# Side-chain choices at the interface of a minibinder and a RelE/ParE toxin

A phenylalanine projects from a glycine-rich helix at the centre of the binding site on this target, a type II toxin-antitoxin system RelE/ParE family toxin from Candidatus Shapirobacteria. The binder is a helical protein of 72 residues.

Target sequence: MPKWEVVYFQSARGEKFVKSFIDEQSLKAKGKYVGMIGFLSEYGPFLTERYTKKIRHDLYEIRITGREQLRVPYTVRGNKIILLHAFKKKTQKVPPKEIQVALSRLMTLNAH

Starting binder sequence: DPDEAMGRLLAAALRYGSERARRAAETKLRAVVADPDDMDESDRRIVEYFARAYRAQGGNPDAKIESLRRSR

In silico complex, binder last:
Amino acid sequence: MPKWEVVYFQSARGEKFVKSFIDEQSLKAKGKYVGMIGFLSEYGPFLTERYTKKIRHDLYEIRITGREQLRVPYTVRGNKIILLHAFKKKTQKVPPKEIQVALSRLMTLNAH
Amino acid sequence: DPDEAMGRLLAAALRYGSERARRAAETKLRAVVADPDDMDESDRRIVEYFARAYRAQGGNPDAKIESLRRSR
């Protein structure tokens, strides 16, 4: 059993937005993602800032490097790492709307 | 440098990691090296740092990469 359980945020209707996004990515991007999730599950959600980044209180993101860079905002609850959002970083700056989506989902978790 | 950090982590996980750490490292490294003609600059840096660290730990990075390419 892994030390940390990685789970998807689900909407009220059971939608797993991060899963859907990742399923659409190339085999290469999926492999990099799966490997990174394995590292988080084994070593914990607070690897070096080089792989993860704190964005706000209780909001972090996973960085997946390469030609198309992926970002996966997440939060931590007990031994669970909850994946909130996923997107491609197309410029040097993360668009604020992507962070707002992650924050909105975090607020949904906090309300319940 | 995230690529250097990733290369070192891959090497450490493969040589000294738990079974779960080794599987995660193999999955990541396989994704990076699967198509030698489709490796971007980040992929090449990861492989360079991996190879350096893995060799220093007594491993054979070329043999490991070849093995991962065969085991897709």

All structures here are computational predictions, and every outcome is calculated from the modelled interface rather than measured. Each design adds a mutation to the best design so far, and that mutation is carried forward only where stated.

## Helices 1 and 2 along the target face

L9V shortens a leucine in binder helix 1 that rests against target F39 and Y51. The verdict on L9V is greatly reduced predicted binding. The variant cannot be placed reliably on the target, so its contacts are unknown. Valine branches close to the backbone and may lack the reach to fit against these rings.

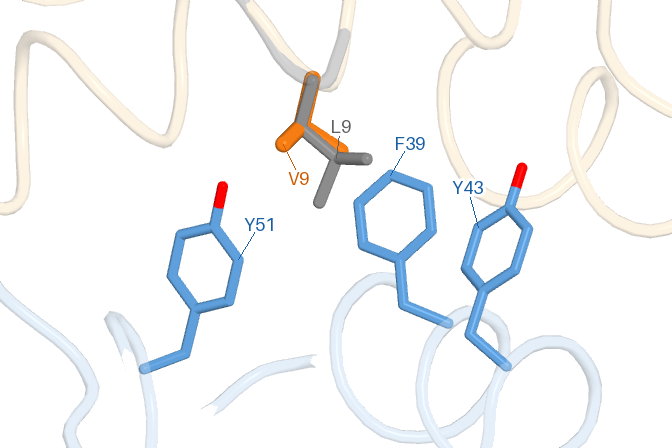
L9V near target F39, Y43 and Y51, with the old side chain gray, the new one orange and target residues blue. Dashes in these pictures mark polar contacts in a single prediction; some don't hold up in repeat predictions, and the text doesn't count them.

A21W puts tryptophan in binder helix 2, where alanine lies against target Y43. The variant is expected to bind much more weakly than the best design so far. No dependable binding arrangement emerges, possibly because an indole ring cannot fit where a methyl group sits.

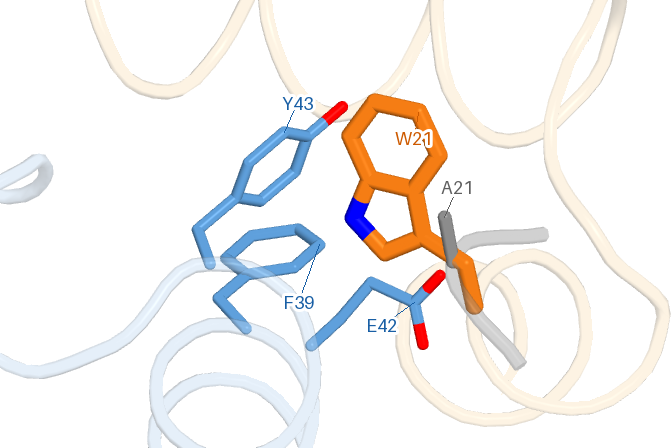
A21W beside target F39, E42 and Y43.

P2L replaces the proline at the start of binder helix 1, which touches target T65. Relative to the best design so far, P2L strengthens the predicted association, and it is carried forward. Leucine keeps the T65 contact and also reaches target R63. Its longer nonpolar side chain probably covers more of this edge of the site.

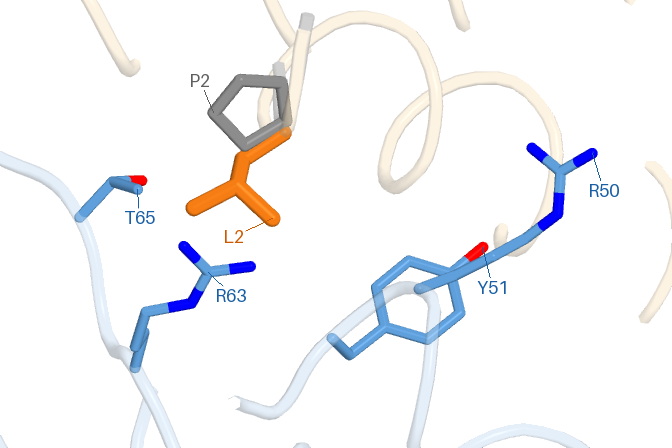
P2L among target R50, Y51, R63 and T65.

R20E reverses a charge in binder helix 2. The arginine forms a salt bridge with target E42, hydrogen-bonds to the backbone of target M1, and lies against target M1, P2 and E42. With R20E in place, the binder is predicted to fall far short of the best design so far. The backbone hydrogen bond survives, but in this model the glutamate sits close to E42, suggesting that repulsion has replaced attraction.

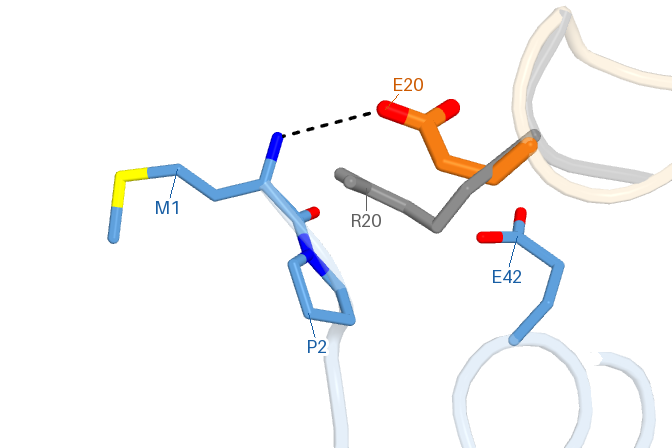
R20E with target M1, P2 and E42.

A5Y enlarges an alanine in binder helix 1 that touches target Y51 and hydrogen-bonds to it through the backbone. In predicted binding, the advantage goes to the best design so far over A5Y. The tyrosine contacts target R50 and Y51 and hydrogen-bonds to the backbone of target L47, but the original bond to Y51 is absent. The ring may disturb the close approach that alanine allows.

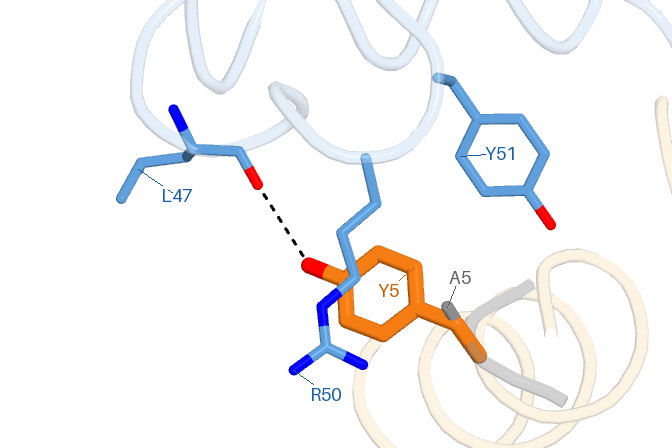
A5Y near target L47, R50 and Y51.

A25V adds bulk to an alanine in binder helix 2 that sits against target F39. The computed verdict on A25V is sharply reduced binding. The model finds no trustworthy placement for the binder. Valine could crowd the phenylalanine, and it is also less suited to a helix than alanine.

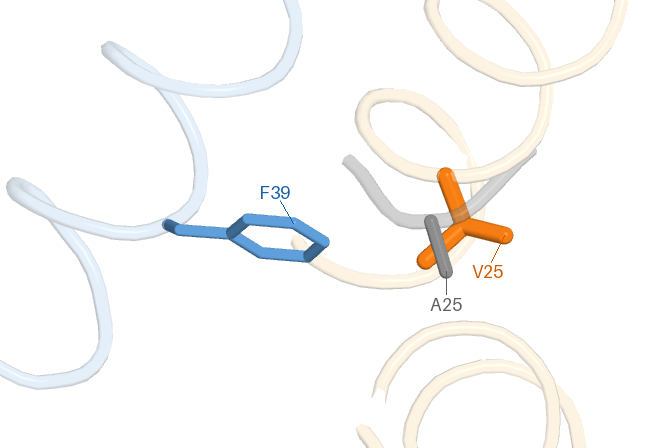
A25V beside target F39.

R20I makes binder position 20 nonpolar, removing the arginine that pairs with target E42 and reaches target M1 and P2. The variant is expected to bind about as well as the best design so far, which keeps R20. Isoleucine simply rests against E42. The salt bridge therefore seems dispensable, which points to the nearby like charge as the likelier cost of R20E.

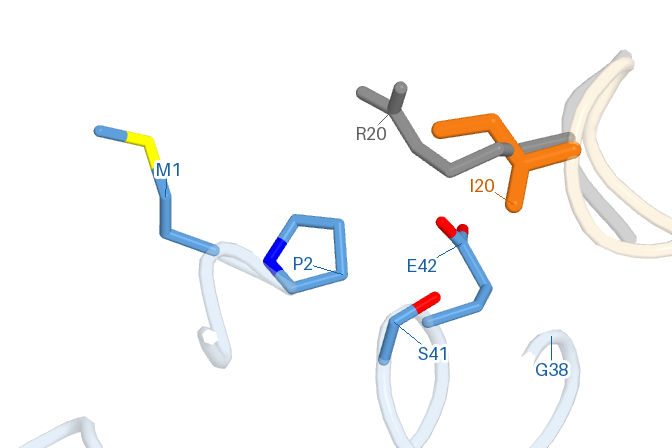
R20I with target M1, P2, G38, S41 and E42.

V32I extends a valine in binder helix 2 that only grazes target K28 and K32. Relative to the best design so far, V32I leaves the predicted association essentially unaltered and is not kept. Isoleucine makes fuller contact with target K32 while binder A31 loses its own, so one contact may merely stand in for the other.

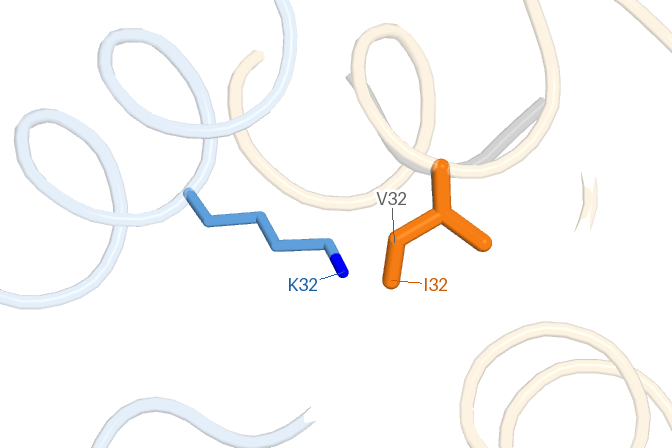
V32I next to target K32.

## The T65 loop and the neighbouring aromatic patch

S42Q lengthens a serine in binder helix 3 that hydrogen-bonds to target T65. With S42Q in place, the binder is predicted to underperform the best design so far by a wide margin. Glutamine keeps that bond, presses against T65 and adds a hydrogen bond to the backbone of target G66. However, binder D3 loses its bond to T65, and binder A31 loses contact with target K32. The longer side chain may unsettle the way the binder holds this loop.

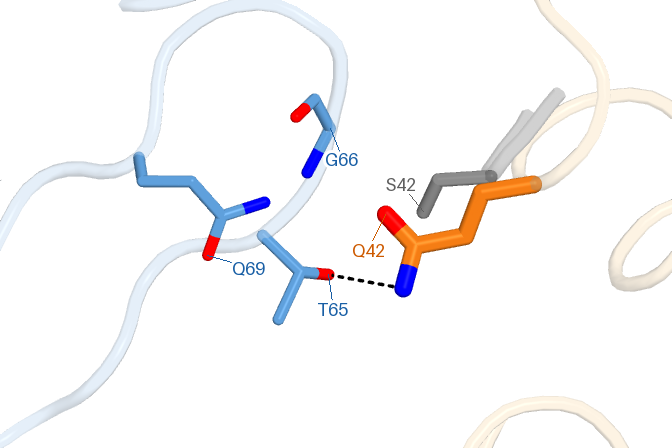
S42Q near target T65, G66 and Q69.

D3N removes the charge from the aspartate in binder helix 1 that also hydrogen-bonds to target T65. Between D3N and the best design so far, predicted binding favors the latter. Asparagine still bonds to T65, although binder A31 again parts from target K32. A neutral amide may be a weaker partner for the threonine than a carboxylate, but the contacts do not settle the cause.

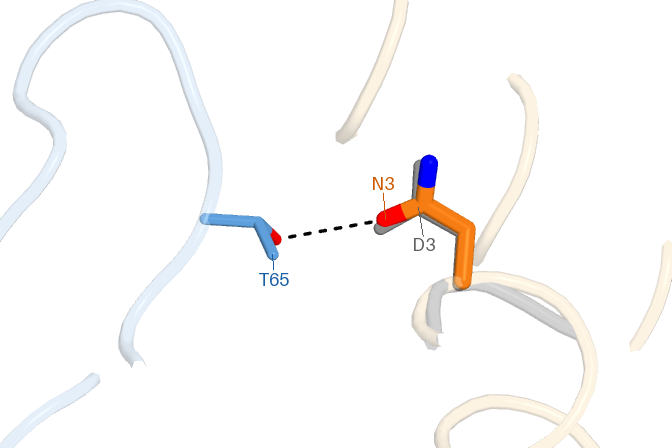
D3N beside target T65.

L9F introduces an aromatic ring at binder position 9, where leucine now touches target F39, L47 and Y51. The verdict on L9F is a large drop in predicted binding. As with valine, no reliable complex is obtained. Losses with both a smaller and a larger hydrophobic residue suggest that this patch selects for shape.

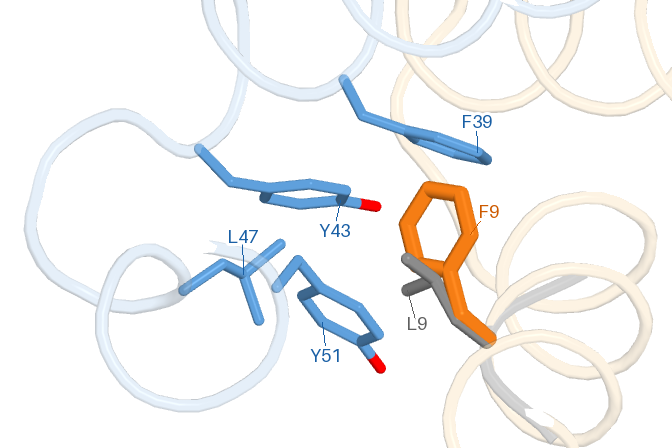
L9F laid onto the earlier design's pose, with target F39, Y43, L47 and Y51.

L9Q places a polar side chain of roughly leucine's size at the same contact with target F39, L47 and Y51. The variant is expected to bind more weakly than the best design so far. Glutamine retains F39 and Y51 but not L47. Elsewhere, binder M6 gains contact with F39, binder D38 forms a salt bridge with target K28, and binder A31 leaves target K32. The loss is milder than with valine or phenylalanine, perhaps because flexible glutamine fits the space even though its amide suits the nonpolar surroundings poorly.

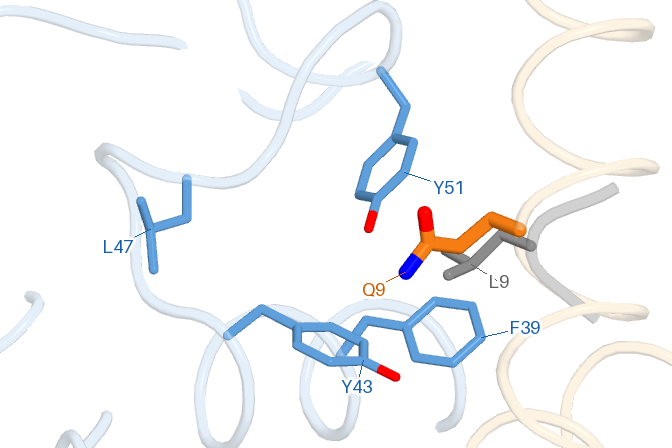
L9Q among target F39, Y43, L47 and Y51.

L2D puts an acid in place of the binder leucine that lies against target R63 and T65. Relative to the best design so far, L2D greatly weakens the predicted association. Aspartate forms a salt bridge with R63 and still touches T65, while binder A31 loses target K32. The ion pair apparently cannot replace leucine's nonpolar packing, possibly because stripping water from the charges is costly.

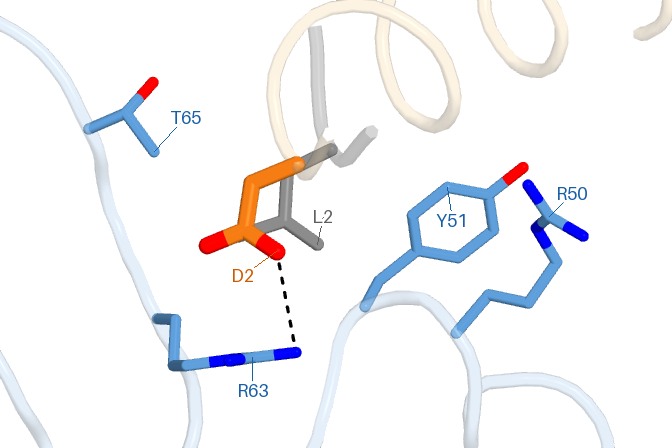
L2D with target R50, Y51, R63 and T65.

## Helix 2 and the turn leading into it

A24L enlarges an alanine in binder helix 2 that nestles against target G38 and F39. With A24L in place, the binder is predicted to do far worse than the best design so far. Its position on the target becomes uncertain. Glycine lets neighbouring helices approach closely, and leucine probably holds them apart.

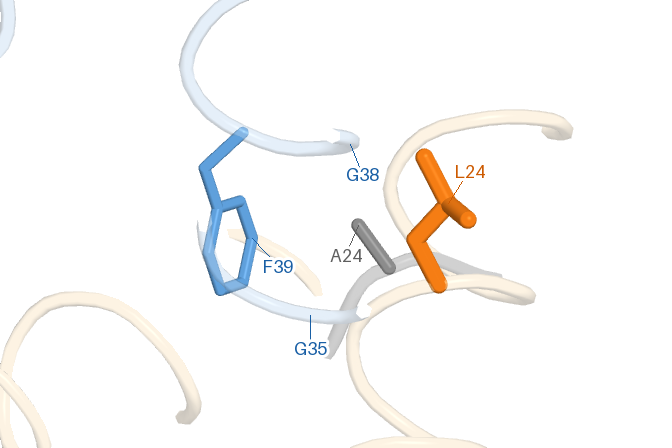
A24L near target G35, G38 and F39.

K28Y exchanges a lysine in binder helix 2, which touches target K32, for tyrosine. In predicted binding, K28Y holds a large advantage over the best design so far, and it is carried forward alongside P2L. Tyrosine keeps the K32 contact and extends across target G35 and M36. Binder A31 shifts from target K32 to target K28, with which binder D38 gains a salt bridge. The flat ring plausibly fills the space over the glycine, and removing a positive charge beside the target's lysines may also help.

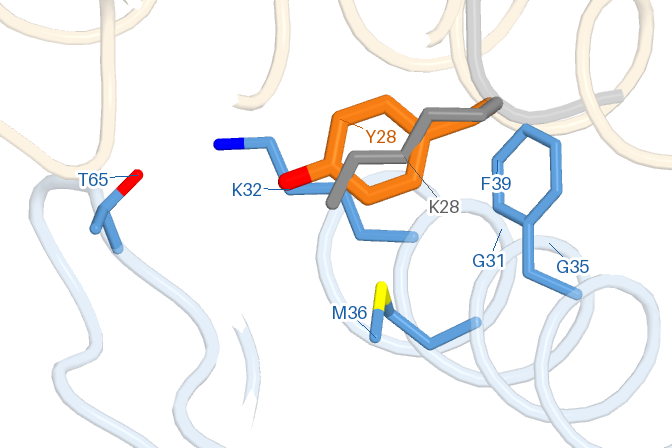
Binder K28Y with target G31, K32, G35, M36, F39 and T65.

R20E is now made in the binder carrying Y28, where the arginine still pairs with target E42, touches target P2 and bonds to the backbone of target M1. The verdict on R20E here is essentially unchanged predicted binding, and R20 stays. Glutamate touches E42 without the close approach of like charges seen earlier. The tyrosine may steady the interface enough to tolerate the mutation, or the glutamate may simply settle differently.

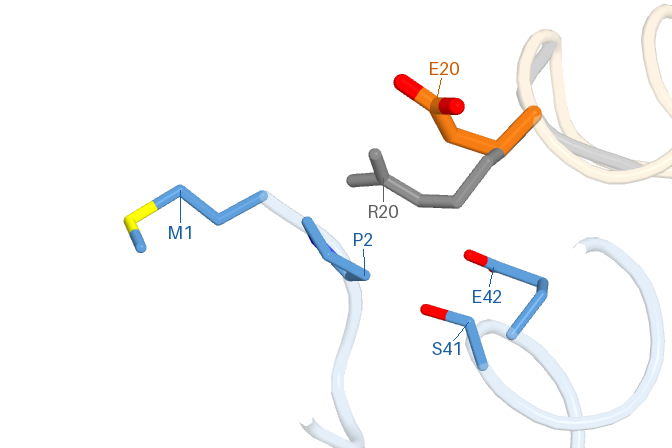
R20E near target M1, P2, S41 and E42.

Y16D replaces a tyrosine in binder helix 1 that has no lasting contact with the target. The variant is expected to bind on par with the best design so far and is not kept. Aspartate likewise makes no consistent contact, which probably explains the tolerance, although binder L2 no longer touches target Y51.

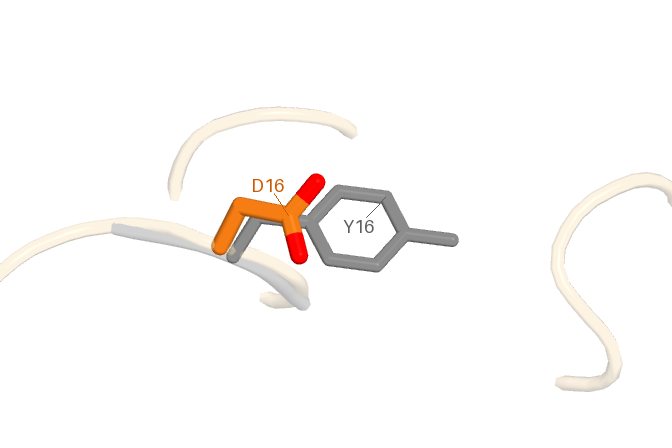
Y16D, with no target residue close enough to be drawn.

S18T adds a methyl group to the serine in the loop before binder helix 2, which hydrogen-bonds to target E42. With S18T in place, the binder roughly matches the best design so far in predicted binding, and S18 stays. Threonine preserves the bond and also leans against E42. The shared hydroxyl seems sufficient, with little gained from the extra packing.

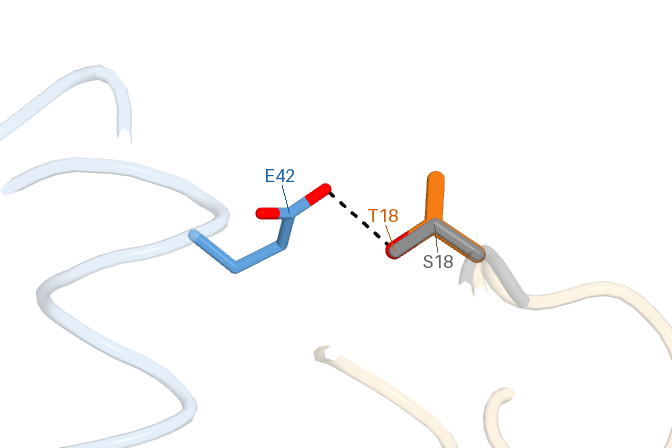
S18T beside target E42.

## The whole interface

The best design overall carries P2L and K28Y. It is predicted to bind far better than the starting design, and its interface is modelled with confidence.

Final binder sequence: DLDEAMGRLLAAALRYGSERARRAAETYLRAVVADPDDMDESDRRIVEYFARAYRAQGGNPDAKIESLRRSR

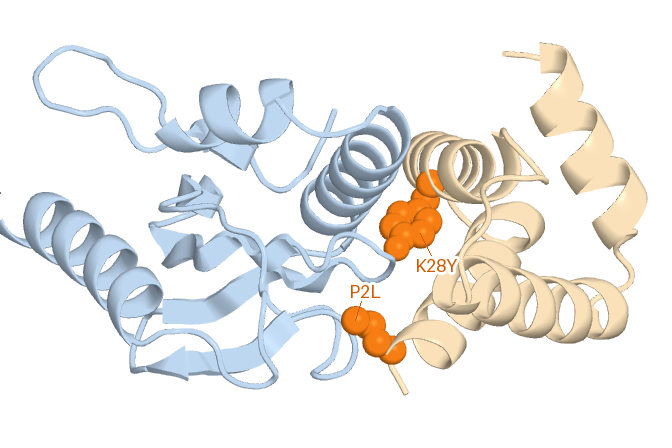
The final complex, with the target pale blue, the binder pale orange and the side chains changed by P2L and K28Y as orange spheres.

The predictions favor a closely fitted nonpolar centre around target F39, Y43 and Y51. Binder position 9 does best with leucine, and positions 5, 21, 24 and 25 prefer alanine to the larger residue tried at each. Added packing pays off on either side of this centre, with leucine at binder position 2 against target R63 and T65, and tyrosine at binder position 28 over target K32, G35 and M36.

Around the rim, the predictions favor the short polar side chains of binder D3 and S42 at target T65. Binder D38 and D43 form salt bridges in the target's basic patch of K28, K32 and R67, although no mutation tests their contribution. Binder positions 16, 18 and 32 tolerate the substitutions tried, and position 20 accepts isoleucine. The models argue against extra bulk at the central alanines, a reshaped side chain at position 9, an acid at position 2 and a longer side chain at position 42. An acid facing target E42 is also a risk, with a predicted cost that depends on the rest of the binder.